# Nanobody mutations against a response regulatory domain-containing protein

The target was a response regulatory domain-containing protein: MLISNMIRRIHVLEDDSDIRDVIEYLLKDEGYELQLSSSFSELKSKLKDSLPDLFLVDVMLPDGNGIEICTDLKNDMFTKHIPVIVMSANPRSKELSTQASADDYISKPFDVDDVVKRIDQLLDKKGTKANPGSTANEIA

The starting nanobody, numbered sequentially along its chain, was: QLQLVESGGGLVQAGGSLRLSCTASGSAFAMGWFRQGPGKEREFVAVILGASGSTYYVDSVKGRFTISRDNAKNTLYLQMNSLKSEDTAVYYCAAQLEFLSAYAYWGKGTRVTVSS

Backbone model:
Amino acid sequence: MLISNMIRRIHVLEDDSDIRDVIEYLLKDEGYELQLSSSFSELKSKLKDSLPDLFLVDVMLPDGNGIEICTDLKNDMFTKHIPVIVMSANPRSKELSTQASADDYISKPFDVDDVVKRIDQLLDKKGTKANPGSTANEIA
Amino acid sequence: QLQLVESGGGLVQAGGSLRLSCTASGSAFAMGWFRQGPGKEREFVAVILGASGSTYYVDSVKGRFTISRDNAKNTLYLQMNSLKSEDTAVYYCAAQLEFLSAYAYWGKGTRVTVSS
């Protein structure tokens, strides 16, 4: 029996350390590997060495706007295929995130189960869930 | 001004192997392969990052395709094993000099046809 043990990496861009800590705890508990950035410049530096399977990006940042960052990621030849979820407390950001081609949107304050559900759904579409014709997925 | 020249495309039977090469006229920060199948949009296949040498693949080719680089020759390779008919496409070498930059360099492509 084959089990897919691919560990998926999520890059979280969030400048609030308390929110970052909650997200880190939540997603590590779900089995994800995390990269964390508190600014756009830190994200750019880390992407030089490693690409994630999904971006989780807050709109309000000290050196940028998460919606514009989403646009940049979707225009870059090597990141445009990576799902981006935008997080914001401002409801006007939802429409703008859609216009920037974000794959999903999370309102703050957020429900932790909803965050996990949305991430799982996007990573399942990218093949996180082994699908049909897999010889076997066995979890004992 | 970076120039990219692909080679190695051709006709191959399903289950077979093929190695694509891309010679660059200079250094690039990241280099990769894209492909465009008949009637489809161009899709990402694989990338190798210049600083770390880390590699990333689209799920449909993981375990079958290997990207590698010879820095001394400024040459990028894509080893394609266990080829399937759905791998039939024009394969493009691509390079990016600065991460998250609007500037991208593309080769003219090399055709791979996988027959049954």
């Amino acid at each position: 029996m084959l089990i897919s043990n691919m560990i998926r990496r999520i890059h979280v861009l969030e400048d609030d350390s308390d929110i970052r800590d909650v997200i880190e705890y939540l997603l590590k508990d779900e089995g994800y590997e995390l990269q964390l950035s508190s600014s756009f410049s830190e994200l750019k530096s880390k992407l030089k060495d490693s690409l994630p399977d999904l971006f989780l990006v807050d709109v309000m940042l000290p050196d940028g706007n998460g919606i514009e960052i989403c646009t940049d990621l979707k225009n870059d030849m090597f990141t445009k295929h990576i799902p981006v979820i935008v997080m914001s407390a401002n409801p006007r950001s939802k429409e703008l995130s859609t216009q920037a081609s974000a794959d999903d949107y999370i309102s703050k304050p957020f429900d932790v189960d909803d965050v996990v559900k949305r991430i799982d759904q996007l990573l399942d579409k990218k093949g996180t869930k082994a699908n049909p014709g897999s010889t076997a997925n066995e979890i004992a | 001004q970076l120039q990219l020249v692909e080679s190695g495309g051709g006709l191959v039977q399903a289950g077979g192997s093929l190695r694509l090469s891309c010679t660059a006229s200079g250094s690039a920060f990241a280099m990769g392969w894209f492909r465009q199948g008949p009637g489809k949009e161009r899709e990402f296949v694989a990338v190798i990052l210049g600083a770390s040498g880390s590699t990333y693949y689209v799920d449909s080719v993981k375990g079958r395709f290997t990207i590698s680089r010879d820095n001394a020759k400024n040459t990028l390779y894509l080893q394609m094993n266990s080829l399937k008919s759905e791998d039939t496409a024009v394969y493009y070498c691509a390079a990016q000099l600065e991460f998250l930059s609007a500037y991208a360099y593309w080769g003219k492509g090399t055709r791979v046809t996988v027959s049954s």

All structures and effects on binding were computed rather than measured.

## The framework face and its neighboring loops

The first candidate carried the framework mutations G32R/Y56R, and the prediction was a large reduction in binding. Binder G32 had only grazed target F78, while Y56 had lain against target S50 and L51 and hydrogen-bonded to both. The mutant could not be placed reliably on the target. Crowding at position 32 or loss of the tyrosine contacts could have been responsible. The starting design remained the parent.

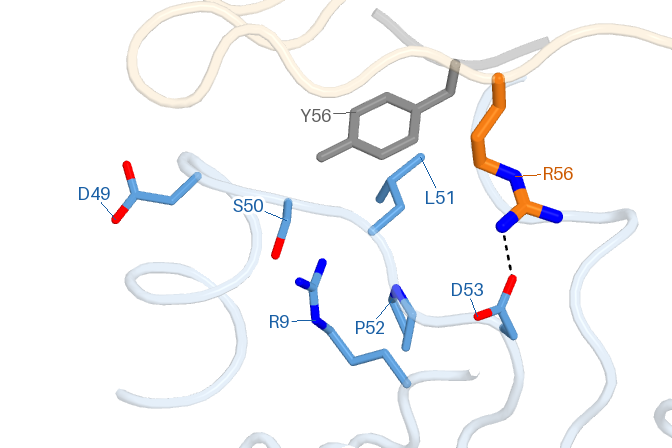
Y56R is shown with the old side chain in gray, the new in orange, and target residues including R9, S50 and L51 in blue. Each close-up shows one of several predicted models, with close polar atoms joined by dashes; the text follows the consensus of the predictions, so the two can differ.

When V47Y was introduced into the parent, predicted binding declined. This framework valine had rested against target F78, and the tyrosine variant gave no dependable pose. The larger ring may not have fitted beside F78, and valine was retained.

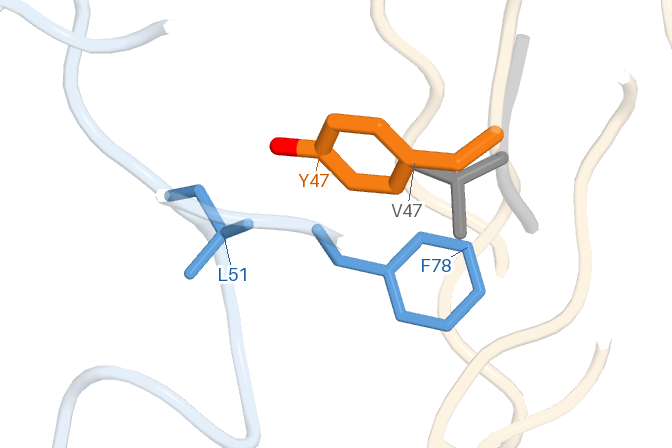
V47Y is shown with target L51 and F78.

For binding to the target, F29L/G32P was predicted to be detrimental. Binder F29, in the CDR1 loop, had contacted target K48, and G32 lay at the edge of target F78. The new complex was too uncertain to interpret. Proline could have distorted the framework strand, but its effect was not isolated. Neither mutation was kept.

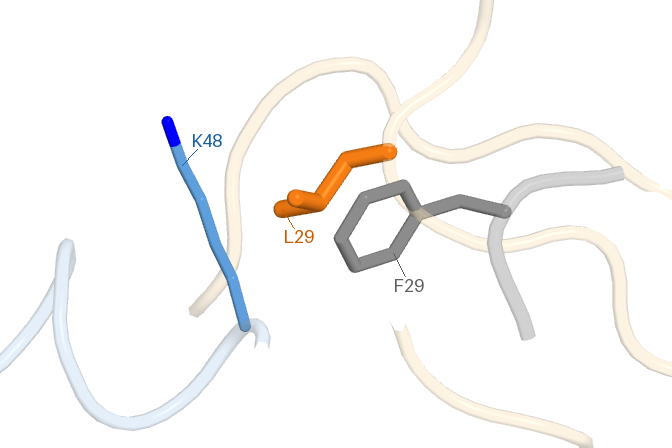
F29L is shown with target K48.

The next candidate, S54H in CDR2, brought essentially no predicted change. Serine had brushed target D49, whereas histidine hydrogen-bonded to target R9 and lay against S50. These added contacts brought no evident benefit, and the parent stood.

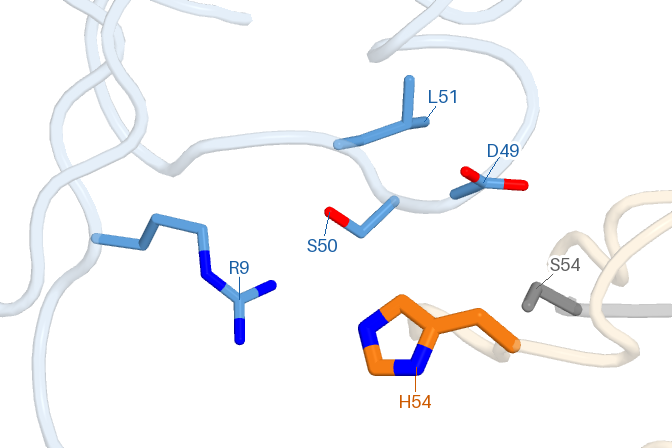
S54H is shown with target R9, D49, S50 and L51.

When A30S was introduced into CDR1, modelled binding weakened. The alanine methyl group had packed against target F78, and no reliable pose emerged with serine. A small polar group probably suited the aromatic surface less well, so far as could be inferred. Alanine stayed.

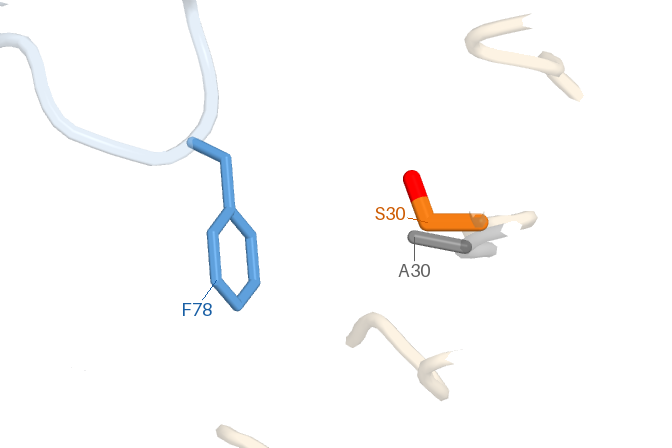
A30S is shown with target F78.

## The loops facing target D49 and D76

For predicted binding, S101Q in CDR3 was neutral. Both serine and glutamine made only glancing contact with target D76, suggesting that the longer side chain found nothing more to engage. It was not carried forward.

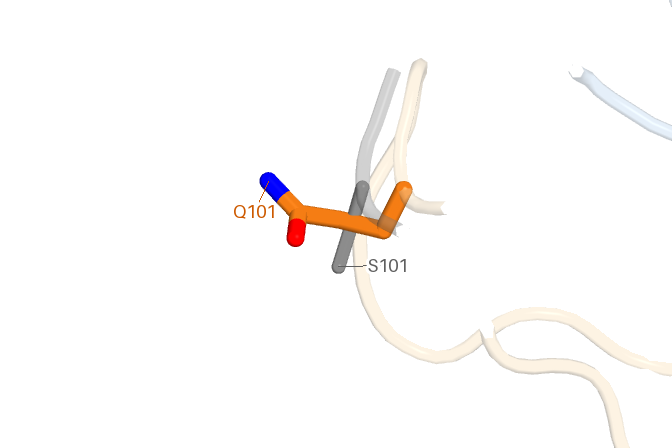
S101Q is shown, with no target residue close enough to draw.

The following candidate combined F29L/A51S, and the prediction was enhanced binding. Leucine preserved the contact of position 29 with target K48. In CDR2, A51 had scarcely reached target K48 and D49, but serine formed a hydrogen bond to D49. Binder F99 also exchanged its contact with target T79 for one with K48. The hydrogen bond offered a plausible explanation, although neither mutation was tested alone. This candidate became the parent.

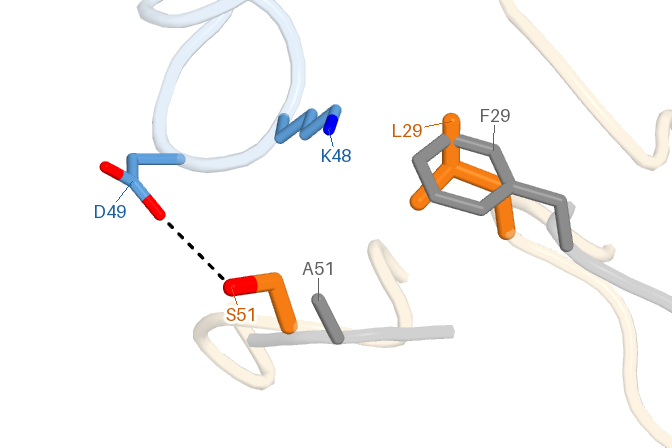
F29L/A51S is shown with target K48 and D49.

When A30R was introduced into this parent, predicted binding held about steady. Arginine maintained the packing against target F78 and added a salt bridge to target D76. However, binder L29 lost target K48, binder A94 lost target M77, and binder Y56 lost its hydrogen bond to target S50. The gain and losses may have cancelled, and the parent was unchanged.

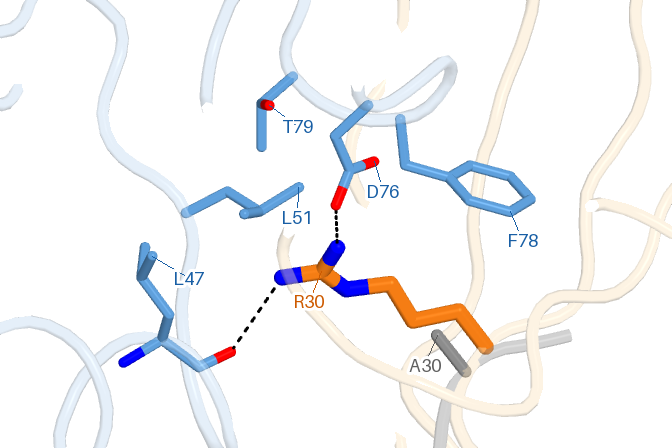
A30R is shown with target residues including D76, F78 and T79.

For binding to the target, Q96S in CDR3 was computed to be beneficial. Glutamine had hydrogen-bonded to target D76 and touched M77 and F78, whereas serine kept only the F78 contact. Farther along the loop, binder E98 gained a salt bridge with target K44, and binder L100 reached target L47. The smaller residue may have let CDR3 settle against that target helix, outweighing the lost hydrogen bond. Q96S joined the parent.

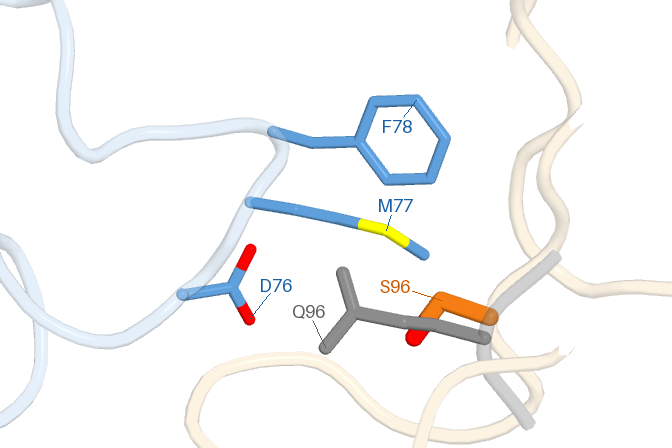
Q96S is shown with target D76, M77 and F78.

## The hydrophobic contacts and their borders

The next candidate carried L49Q in CDR2, and the prediction was sharply reduced binding. Leucine had lain along target D49, S50 and L51, where a helix gave way to a loop. Glutamine yielded no trustworthy pose, suggesting that a polar amide could not replace this nonpolar packing. Leucine was retained.

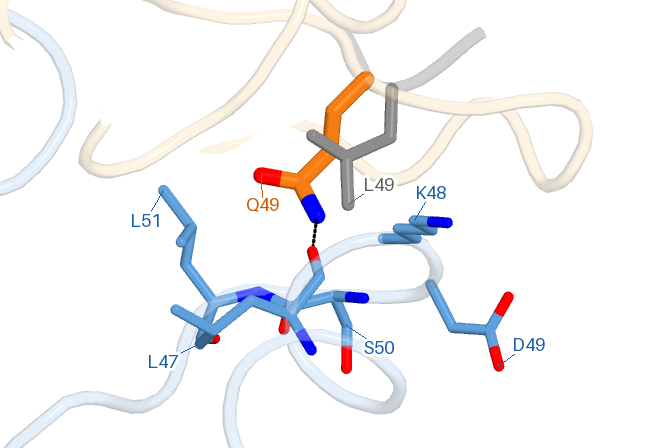
L49Q is shown with target residues including D49, S50 and L51.

When L49H was introduced instead, predicted binding also fell steeply. Histidine still touched target S50 and L51, but lost D49, and the binder shifted. Binder S51 lost its hydrogen bonds to target D49 and the K48 backbone, and binder F44 left target F78. New contacts from binder Y56 to target H81 and binder F99 to target F78 apparently did not compensate. Both rejected replacements pointed to a preference for leucine's shape and nonpolar character.

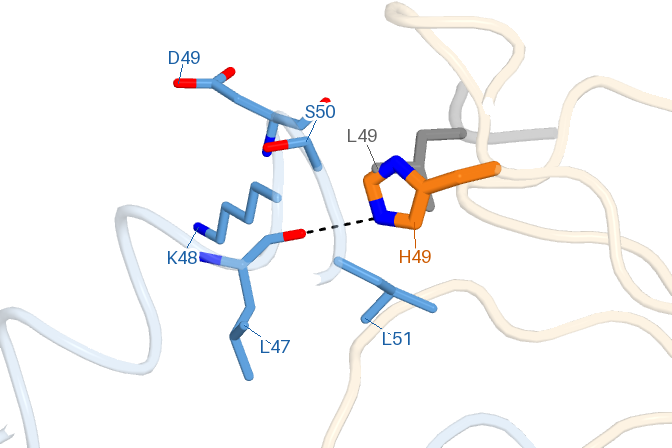
L49H is shown with target residues L47 through L51.

For modelled binding, L100S in CDR3 was severely detrimental. Leucine had nestled among the target's helical residues F40, L47, D72 and L73, with a backbone hydrogen bond to D76. The serine variant could not be positioned with confidence and was discarded. Its short polar side chain probably left this largely hydrophobic site unfilled.

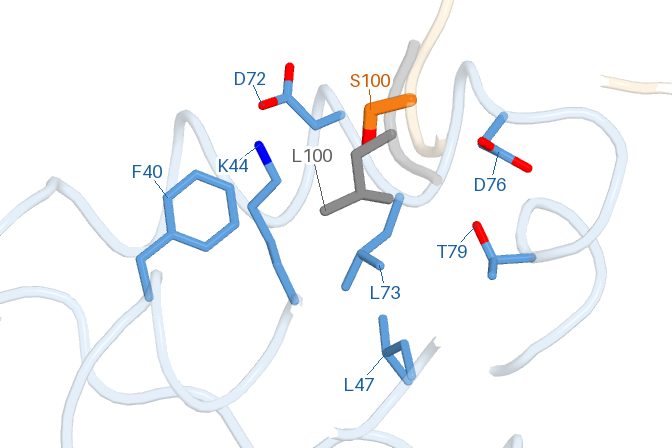
L100S is shown with target residues including F40, L47, L73 and D76.

Another candidate paired L29W/Y105E, with a prediction of reduced binding. Tryptophan contacted target F78 in place of K48, and glutamate lost the tyrosine's faint contact with target M77. Binder F99 gained target K44 but lost L51, binder E98 lost its salt bridge to target K44, and binder L100 lost target L47. Disturbed CDR3 packing may have explained the decline, but neither mutation could be blamed alone. Both were dropped.

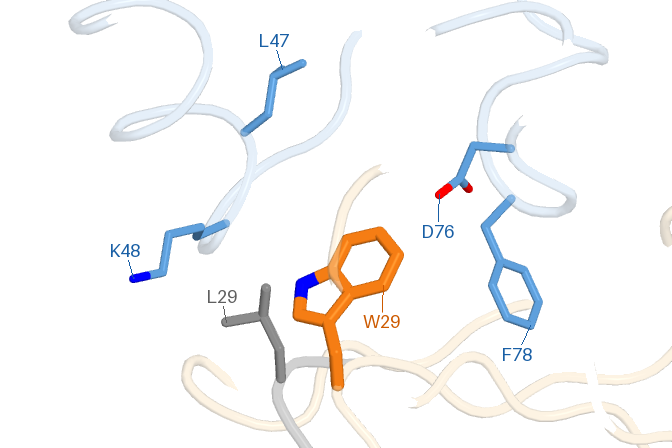
L29W is shown with target L47, K48, D76 and F78.

When L100V was introduced into the parent, computed binding declined. Valine kept the backbone hydrogen bond to target D76 and the packing against F40, D72 and L73, but touched K44 instead of L47. The penalty was smaller than with serine, suggesting that both hydrophobicity and reach mattered. Leucine stayed.

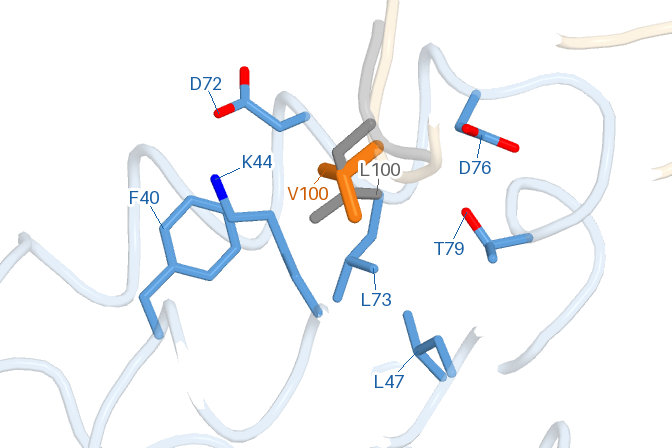
L100V is shown with target residues including F40, K44, L47 and L73.

For binding to the target, Y105F was predicted to be neutral. Either ring, at the end of CDR3, merely skimmed target M77, so the hydroxyl appeared to contribute little. The parent kept tyrosine.

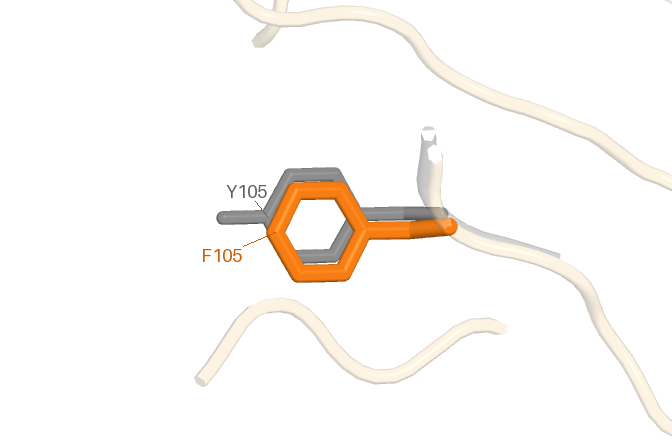
Y105F is shown, with no target residue near enough to draw.

## CDR1 and CDR3 around target D76

The next candidate revisited A30R, and this time the prediction was enhanced binding. Arginine again preserved alanine's contact with target F78 and added a salt bridge to D76. The pose shifted, separating binder L29, F44 and L49 from target K48, F78 and L51, respectively. Only Q96S distinguished this parent from the one in which A30R had been neutral, so the benefit depended on position 96. Removing the glutamine may have left target D76 freer to pair with arginine. A30R was carried forward.

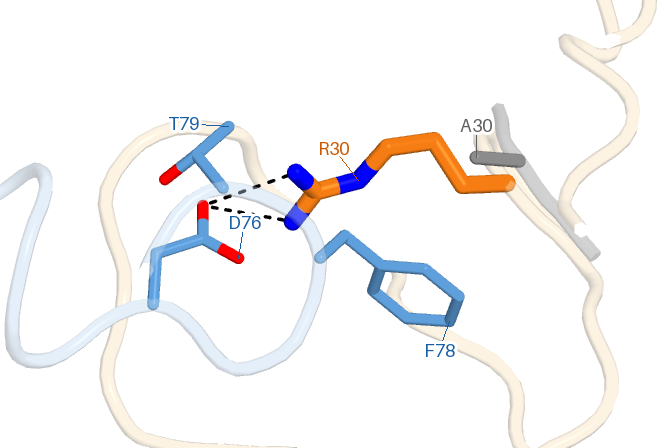
A30R is shown with target D76, F78 and T79.

When R30F was introduced into the new parent, predicted binding dropped sharply. Phenylalanine still met target F78 but could not form the salt bridge to D76. The binder moved, and its L100 lost target L47, although its L49 regained target L51 and its Y56 again hydrogen-bonded to target S50. Aromatic packing seemed a poor substitute for the charge pair, and arginine was kept.

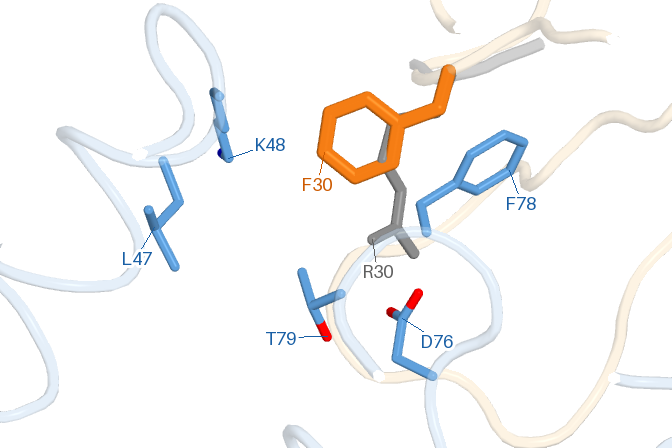
R30F is shown with target residues including L47, D76 and F78.

For predicted binding, F99V/S101T in CDR3 was beneficial. Phenylalanine had contacted target L47 and K48, while valine touched both and also K44. Serine had only grazed target N75 and D76, whereas threonine made a backbone hydrogen bond to D76. The pose shifted, and binder L29 recovered target K48. The two β-branched residues may have seated the loop more closely, though their separate contributions were unknown. Both were kept.

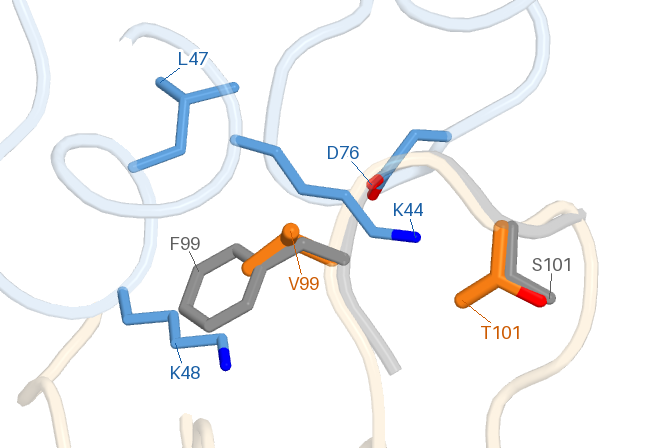
F99V/S101T is shown with target K44, L47, K48 and D76.

## The whole interface

The best design carried F29L/A30R/A51S/Q96S/F99V/S101T and was predicted to bind far better than the start, with a confidently modelled interface.

Its sequence was: QLQLVESGGGLVQAGGSLRLSCTASGSALRMGWFRQGPGKEREFVAVILGSSGSTYYVDSVKGRFTISRDNAKNTLYLQMNSLKSEDTAVYYCAASLEVLTAYAYWGKGTRVTVSS

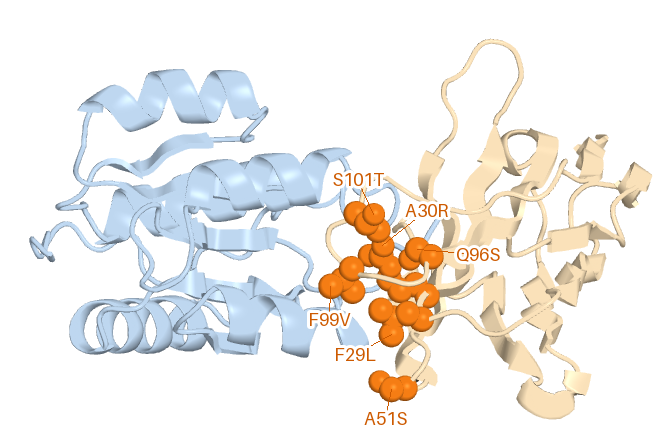
The final complex is shown with the target in pale blue, the binder in pale orange and the mutated side chains as orange spheres.

The predictions favored leucine at binder position 100, among target F40, L47 and L73, and at position 49, against target D49 and S50. Binder F34, V47 and W106 supplied nonpolar cover for target M77 and F78, while binder Y56 held target S50 and L51 and binder D59 paired with target R8. Target D76 was best served by arginine at binder position 30, provided position 96 held the small serine. Leucine 29 with a hydrogen-bonding serine 51, and valine 99 with threonine 101, were favored as pairs.

The predictions argued against polar replacements at binder positions 49 and 100, a shorter side chain at 100, tyrosine at 47, and serine or phenylalanine at 30. Replacing G32 or Y56 was also suspect, as were L29W and Y105E, although each was tried only alongside another mutation.